Side-chain recognition between a nanobody and a Dam-replacing domain protein

The target is a bacterial Dam-replacing domain protein: MEVEKRGWTLDVLQVVQSLGKMEFTLADVYAHAGSLAKLHPHNRHVRDKIRQQLQVLRDMGLLEFLGGGSYRLP

The starting nanobody, numbered sequentially along its chain, is: QVQLVESGGGLVQAGGSLRLSCAASGRIGIILSMGWFRQAPGKEREFVAVVRWSDGSTDYAHSVKGRFTISRDNAKNTVYLQMNSLKPEDTAVYYCAVLVRPPSGRLELYWGQGTQVTVSS

Predicted starting complex, target first:
């Protein structure tokens, strides 16, 4: 049985990987908010959800927070 | 495609110990890291601990450092959380997570179903 949050985290992770950059910004990911909203049509807090998933990815060691809405892939 | 099976939760007195286990199975590919998060009633899920598969390095939430130890068994795709000196504040559902690179090459993150830990005074 799949954990409900898997869908959001996977989708945000795929966006981050699609950027093709070692460093990226929150604005880079927000540019894909429309696509994420289509995948999750009942969520009205897309930007908050994006930030939550980036925190999870940082906690799991995938990325670093550089501050000021900037991130780096190790 | 990847399944996580947690075990080891339960009811324990303050000051006691528990050891959680989480085994990953399925189309795993390469594990990058495994870790533990927890969620207490009415609170946001919070990070507890992570171990990186490449070098075995670890990181911990400040609230558990010195009391909890994360470890791994690479051969079994299993992560453990040894929880000592438990406090009522540690009461939560504990979730295992795994970050993997499957053969397809895209990174994926999977969550377990959670195991309840209750610490009574």
């Amino acid at each position: 049985m799949e954990v409900e949050k898997r869908g959001w985290t996977l989708d945000v992770l795929q966006v981050v990987q699609s950027l093709g950059k070692m460093e990226f910004t929150l604005a880079d990911v927000y540019a894909h908010a429309g696509s994420l909203a289509k995948l999750h049509p009942h969520n009205r807090h897309v930007r908050d959800k994006i930030r939550q998933q980036l925190q999870v990815l940082r906690d799991m060691g995938l990325l670093e927070f550089l501050g000021g809405g900037s991130y780096r892939l190790p | 495609q990847v399944q996580l099976v947690e075990s080891g939760g339960g009811l324990v007195q303050a000051g006691g110990s528990l050891r959680l286990s989480c085994a990953a199975s399925g189309r795993i590919g390469i594990i990058l890291s495994m870790g533990w998060f927890r969620q207490a009633p009415g609170k946001e899920r919070e990070f507890v601990a992570v171990v990186r598969w490449s070098d075995g390095s670890t990181d911990y939430a400040h609230s558990v450092k010195g009391r909890f130890t994360i470890s791994r068994d690479n051969a079994k795709n299993t992560v453990y959380l040894q929880m000592n000196s438990l406090k009522p504040e540690d009461t939560a559902v504990y979730y295992c997570a795994v970050l993997v690179r499957p053969p397809s090459g895209r990174l994926e993150l999977y969550w377990g179903q959670g195991t309840q830990v209750t610490v009574s005074s």

All structures and binding effects described here are computed, not measured.

The first design, p.Asp59Glu with p.Tyr110Gly, leaves predicted binding about level with the starting nanobody, which remains the reference, the best design so far. In CDR2, the longer Glu59 just reaches target Arg58, an opposite charge, to no evident benefit. Position 110 in CDR3 has no steady contact before or after.

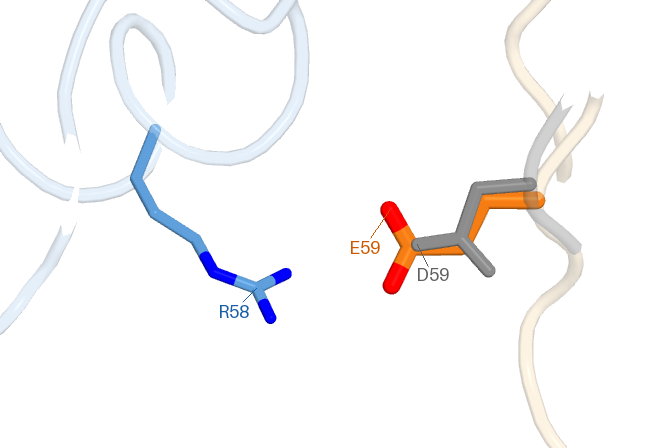
The edit p.Asp59Glu near target Arg58, with the old side chain gray, the new one orange and the target blue. Only one of the repeated predictions is pictured each time, with dashes for its possible hydrogen bonds; some don't hold up in repeat predictions, and the text doesn't count them.

With p.Arg52Thr and p.Arg106Tyr, the predicted effect is neutral, and neither edit is kept. Thr52 gives up a faint touch on target Gly61. Tyr106 rests against target Gln17, where arginine only grazes Gln14 and Gln17. Either these contacts matter little or the changes offset each other.

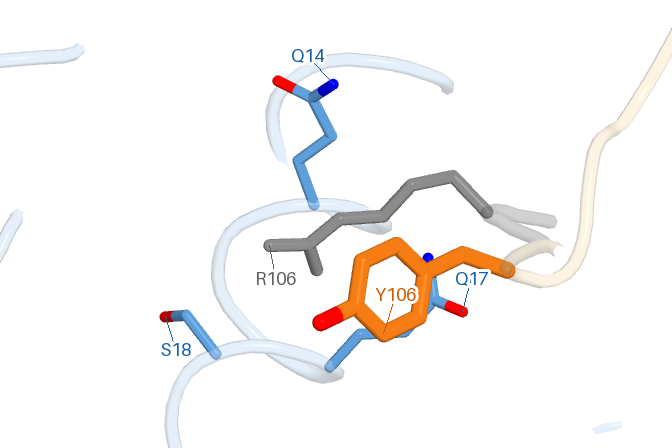
The edit p.Arg106Tyr with target Gln14, Gln17 and Ser18.

The pair p.Gly35Asp and p.Arg106Thr is strongly disfavored by the calculation. No reliable complex emerges, so any explanation rests on the reference. There, binder Gly35 lightly touches target Met60, and an aspartate would plausibly crowd that nonpolar side chain with a charge. Losing the light contacts of binder Arg106 may also contribute.

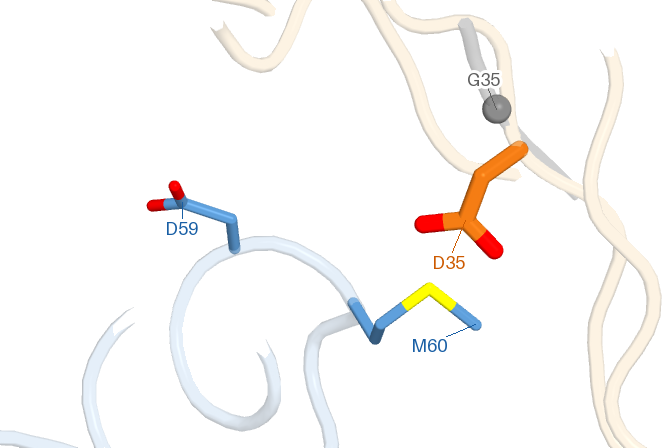
The edit p.Gly35Asp with target Asp59 and Met60.

Combining p.Leu109Gln and p.Tyr110Asp makes the nanobody much less likely to bind, by the model, and leaves its placement uncertain. In the reference, Leu109 lies against target Thr9 and Met60, while Tyr110 has no steady partner. A polar amide is probably a poor substitute for leucine beside the methionine.

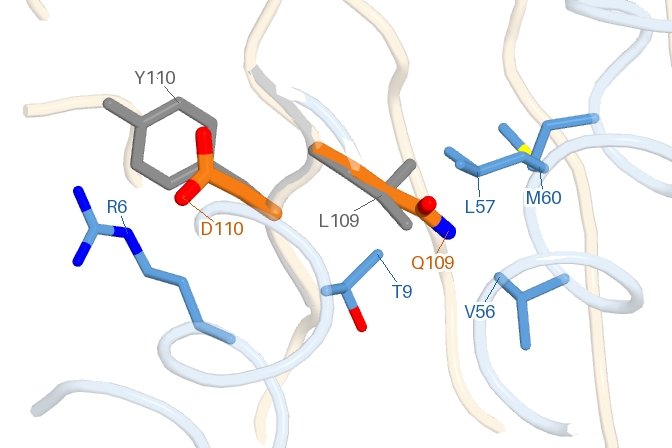
The edits p.Leu109Gln and p.Tyr110Asp, laid onto the reference pose, with target Arg6, Thr9, Val56, Leu57 and Met60.

The edits p.Ser33Ala and p.Leu107Ile are together predicted to be harmful, and the new contacts are unresolved. Alanine lacks the hydroxyl with which binder Ser33 can hydrogen-bond to the backbone of target Met60. Binder Leu107 sits against target Leu13 and Leu62 and makes a backbone hydrogen bond to Gln17. Isoleucine, branching nearer the main chain, may fit there less well.

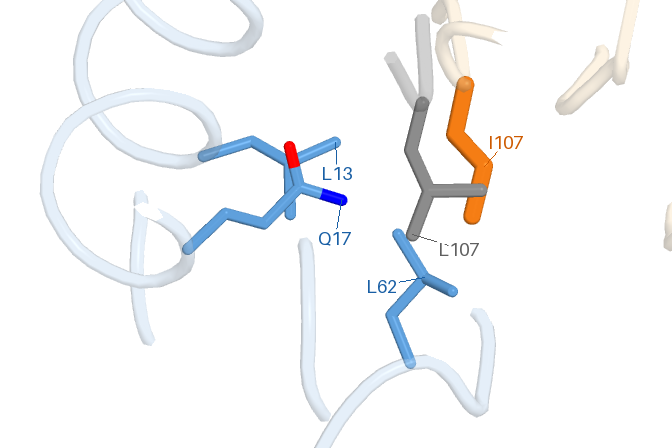
The edit p.Leu107Ile with target Leu13, Gln17 and Leu62.

For p.Arg101Lys with p.Leu107Arg, the predicted effect is negative, with no dependable binding geometry. Binder Arg101 has no steady target contact, so suspicion falls on position 107, where a charged group replaces the hydrocarbon facing target Leu13 and Leu62.

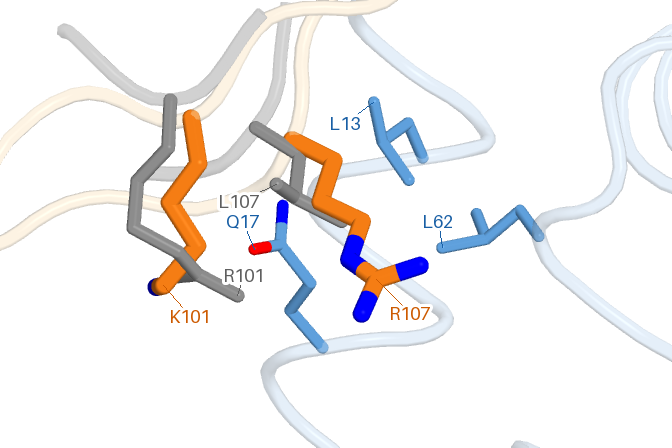
The edits p.Leu107Arg and p.Arg101Lys, laid onto the reference pose, with target Leu13, Gln17 and Leu62.

In CDR2, p.Arg52Lys and p.Gly56Asp are predicted to strengthen binding greatly, and this design becomes the reference. Lys52 grazes target Gly61 just as arginine does, and position 56 still has no steady contact. Elsewhere, framework Trp111 gains a hydrogen bond to target Thr9, while binder Leu99 loses its contact with target Met60. The contacts at the edited positions do not explain the gain, and neither edit can be credited alone.

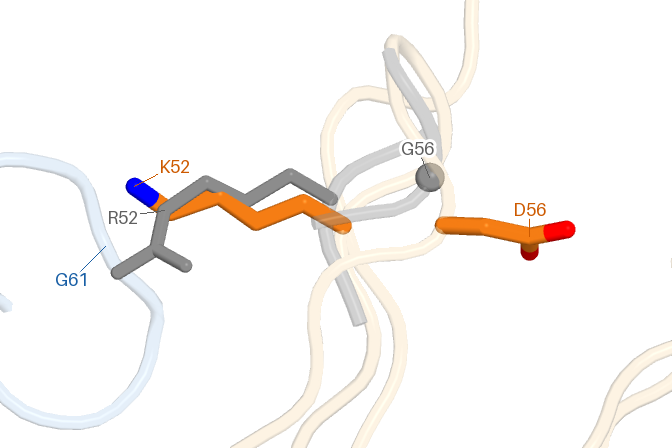
The edits p.Arg52Lys and p.Gly56Asp with target Gly61.

In CDR3, p.Arg106Lys and p.Leu107Lys are predicted to weaken binding greatly. Lys106 settles against target Gln17, but Lys107 retains only target Leu62, losing Leu13 and Gln17 along with the backbone hydrogen bond. Binder Glu108 also leaves target Leu10, although Leu99 regains target Met60. A flexible, charged chain seems unable to cover the surface that leucine does.

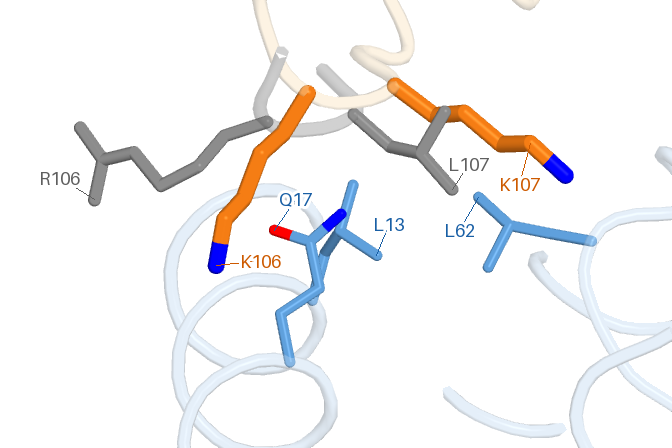
The edits p.Leu107Lys and p.Arg106Lys with target Leu13, Gln17 and Leu62.

A design carrying p.Leu107Gly and p.Glu108Phe is far less likely to bind, by the model, and cannot be placed with confidence. Glycine removes the side chain spanning target Leu13, Gln17 and Leu62 and may loosen the loop. Phenylalanine at 108, a position that meets target Leu10 in the reference, evidently does not compensate.

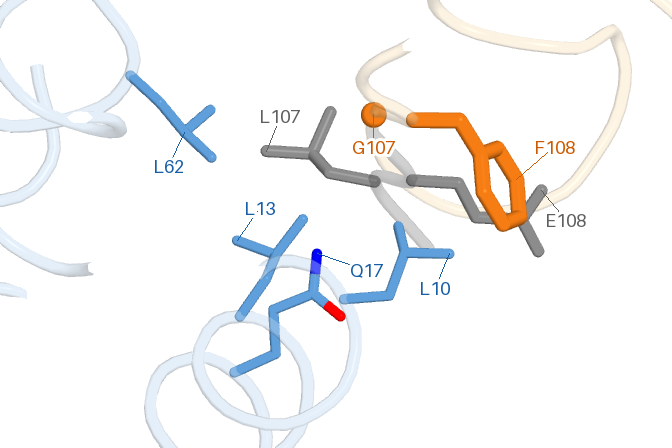
The edits p.Leu107Gly and p.Glu108Phe with target Leu10, Leu13, Gln17 and Leu62.

Pairing p.Leu99Met with p.Leu109His has a strongly negative predicted effect and yields no trustworthy complex. In the reference, Leu99 contacts target Leu62, and Leu109 contacts target Thr9 and Met60. Histidine brings polar nitrogens to this largely nonpolar patch, and methionine changes shape and flexibility. Either could spoil the fit.

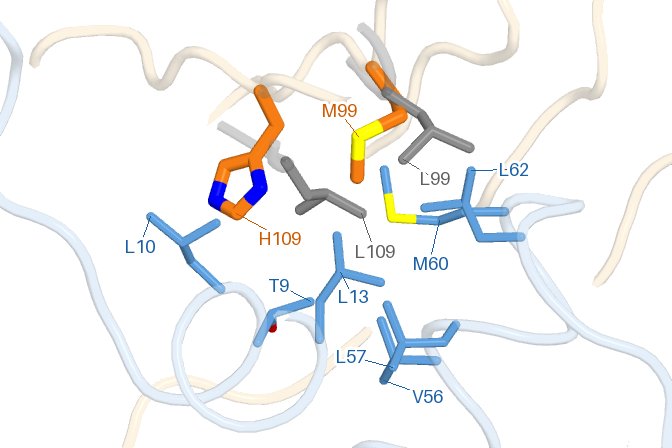
The edits p.Leu109His and p.Leu99Met with target residues including Thr9, Val56, Met60 and Leu62.

The combination of p.Leu107Thr and p.Glu108Lys is predicted to be very harmful. Thr107 only skims target Leu13, Gln17 and Leu62 and lacks the backbone hydrogen bond, suggesting that it is too small for the site. Lys108 trades target Leu10 for a slight touch on Leu13. Binder Trp111 loses its hydrogen bond to target Thr9, while Leu99 recovers target Met60.

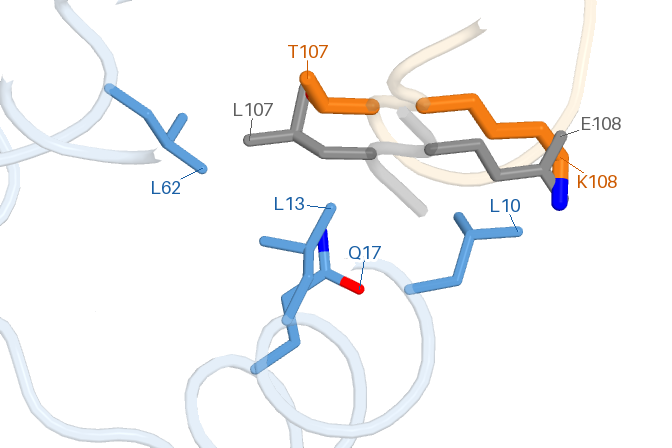
The edits p.Leu107Thr and p.Glu108Lys with target Leu10, Leu13, Gln17 and Leu62.

With p.Leu99Gln and p.Leu109Phe, the design is heavily disfavored by the calculation, and its contacts cannot be read reliably. Glutamine puts a polar group where leucine meets target Leu62, while phenylalanine adds nonpolar bulk near target Thr9 and Met60. This pair alone cannot separate the two effects.

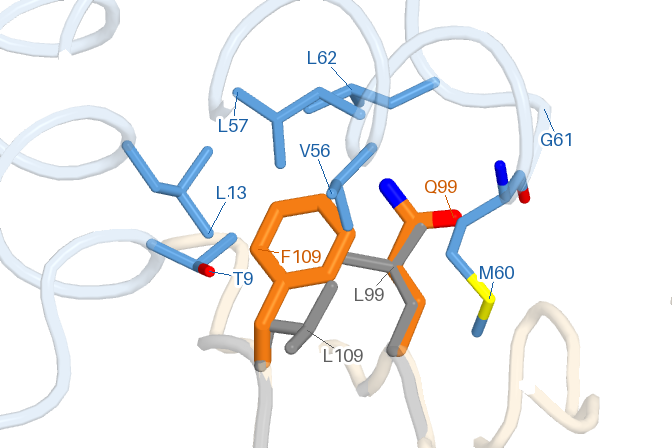
The edits p.Leu109Phe and p.Leu99Gln, laid onto the reference pose, with target residues including Thr9, Val56, Met60 and Leu62.

Introducing p.Ser33Gln and p.Leu109Met sharply weakens predicted binding, leaving no well-defined complex. Glutamine can form hydrogen bonds but may be too long to reproduce the one from binder Ser33 to the backbone of target Met60. Met109 remains nonpolar, though its flexible chain may fit less snugly.

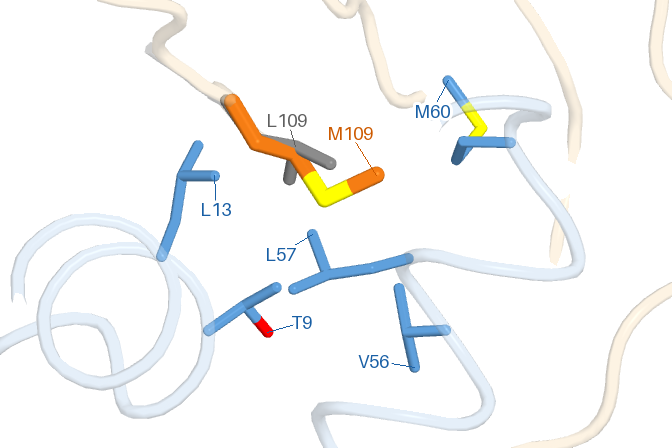
The edit p.Leu109Met, laid onto the reference pose, with target Thr9, Leu13, Val56, Leu57 and Met60.

The edits p.Leu32Tyr and p.Leu107Tyr are together predicted to be helpful, and both enter the reference. In CDR1, where Leu32 has no steady contact, Tyr32 lies against target Gly61 and hydrogen-bonds to its backbone. Tyr107 preserves the contacts with target Leu13, Gln17 and Leu62, including the backbone hydrogen bond, so its ring appears to supply the nonpolar surface that leucine does. Binder Lys52 closes in on target Gly61, and Leu99 regains target Met60. Fuller coverage around the target's Gly61 loop plausibly accounts for the gain, although neither tyrosine is tested alone.

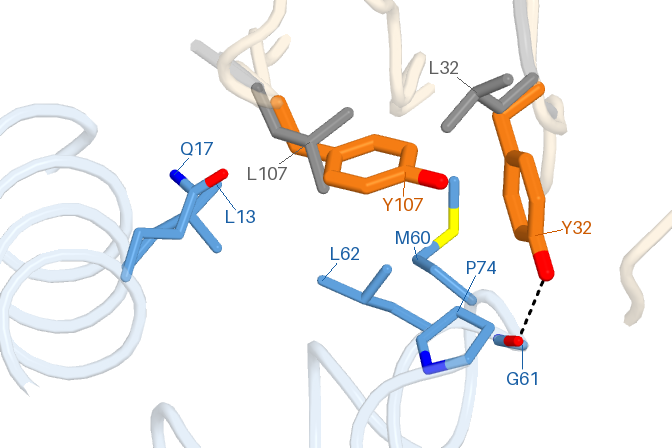
The edits p.Leu107Tyr and p.Leu32Tyr with target Leu13, Gln17, Met60, Gly61, Leu62 and Pro74.

For p.Val50Ile with p.Tyr107Thr, the predicted effect is strongly negative, and the binding geometry is uncertain. Threonine probably cannot fill the ring's place against target Leu13 and Leu62. Binder Val50 already contacts target Met60, so the extra carbon of isoleucine may crowd it.

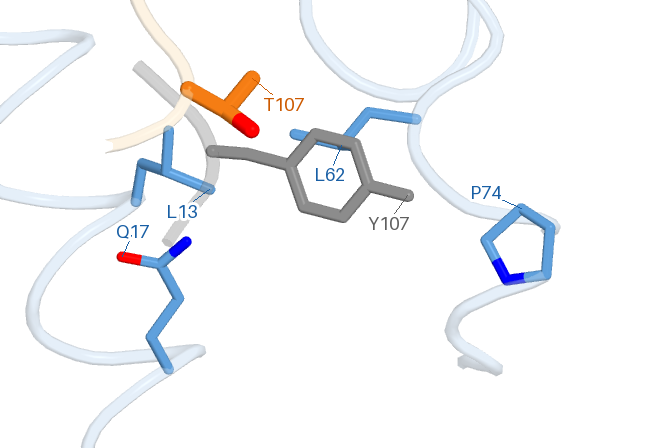
The edit p.Tyr107Thr with target Leu13, Gln17, Leu62 and Pro74.

Joining p.Val50Ile to p.Leu99Phe makes binding much less likely, by the model, with no convincing placement. Both positions contact target Met60 in the reference, and Leu99 also meets target Leu62. Both replacements are nonpolar but larger, which suggests overfilling.

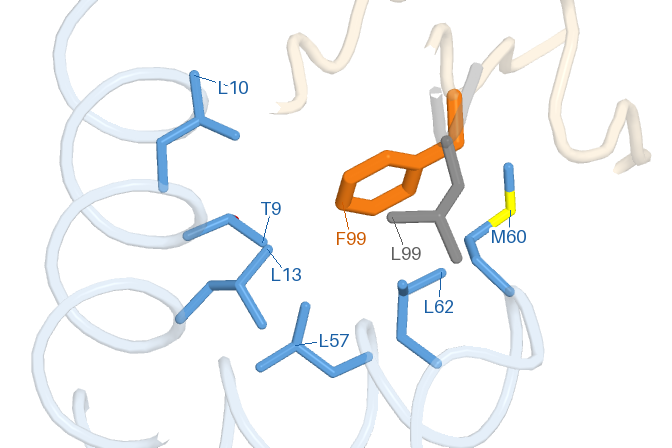
The edit p.Leu99Phe with target residues including Leu13, Leu57, Met60 and Leu62.

The pair p.Leu99Phe and p.Tyr107Ser is predicted to be very harmful and gives no reliable structure. In the reference, both positions touch target Leu62. Serine presumably leaves that leucine and target Leu13 poorly covered, and added bulk at 99 does not make up for it.

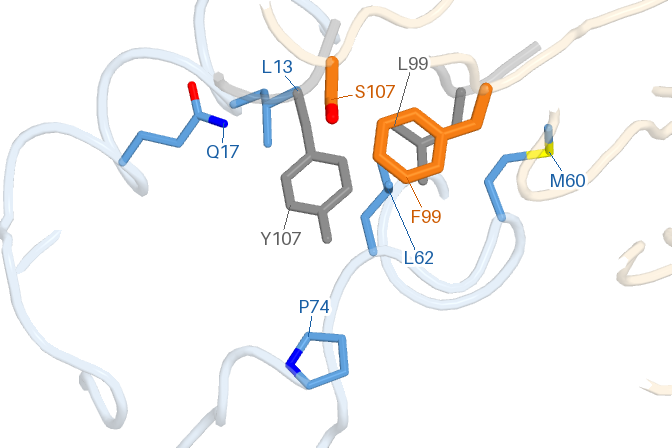
The edits p.Tyr107Ser and p.Leu99Phe with target Leu13, Gln17, Met60, Leu62 and Pro74.

A design carrying p.Pro102Arg and p.Leu109Phe is favored by the calculation and becomes the reference. Phe109 keeps target Thr9 and Met60 and also reaches Val56. Binder Tyr32 gains target Leu62, while binder Tyr107, Glu108 and Trp111 lose their packing against target Gln17, Leu10 and Arg6, respectively. The ring's wider nonpolar contact is a plausible cause, though replacing Pro102 could alter the loop without any steady target contact. The earlier loss with Phe109 may therefore reflect its partner Gln99 or the different background.

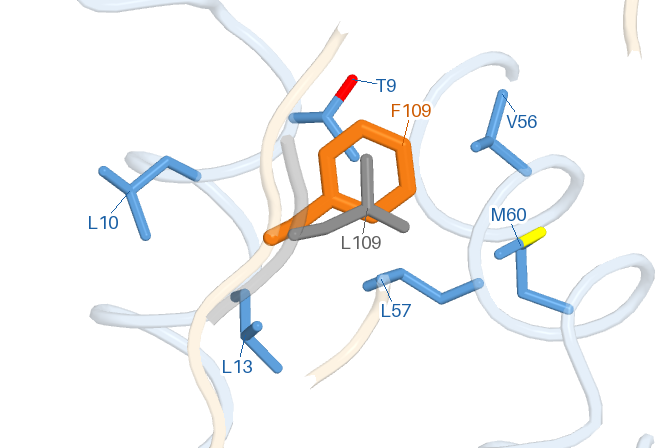
The edit p.Leu109Phe with target Thr9, Leu10, Leu13, Val56, Leu57 and Met60.

This design is the best overall and, by the model, far more likely to bind than the starting nanobody. It carries p.Leu32Tyr, p.Arg52Lys, p.Gly56Asp, p.Pro102Arg, p.Leu107Tyr and p.Leu109Phe, and its interface is predicted with confidence.

Its sequence is: QVQLVESGGGLVQAGGSLRLSCAASGRIGIIYSMGWFRQAPGKEREFVAVVKWSDDSTDYAHSVKGRFTISRDNAKNTVYLQMNSLKPEDTAVYYCAVLVRRPSGRYEFYWGQGTQVTVSS

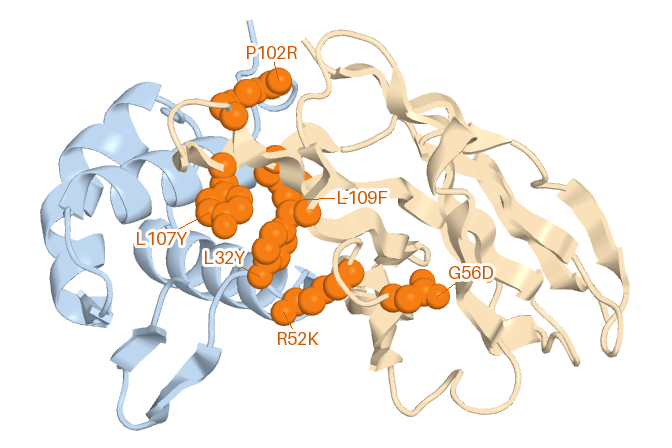
The whole final complex, with the target pale blue, the binder pale orange and side chains that differ from the start as orange spheres.

The predictions favor a close-fitting nonpolar enclosure for target Met60, built from binder Phe37, Val50, Ala97, Leu99 and Phe109. Binder Phe37, Phe109 and Trp111 also cover target Val56, and Phe47 meets target Asp59. At binder position 107, leucine or tyrosine suits target Leu13 and Leu62 while keeping the backbone hydrogen bond to Gln17. Around this core, binder Ser33 and Tyr32 hydrogen-bond to the target backbone at Met60 and Gly61, and Trp111 to target Thr9. Binder Lys52 and Asp56 are strongly favored as a pair, for reasons the contacts leave open.

Because every edit comes with a partner, the cautions are inferences. The calculation disfavors designs with small, charged or beta-branched residues at binder position 107, with glutamine, histidine or methionine at 109, or with aspartate at 35, as well as every tested replacement of Ser33, Val50 or Leu99. Nonpolar character alone appears insufficient for this target, since the side chain's size and shape must also match the space available.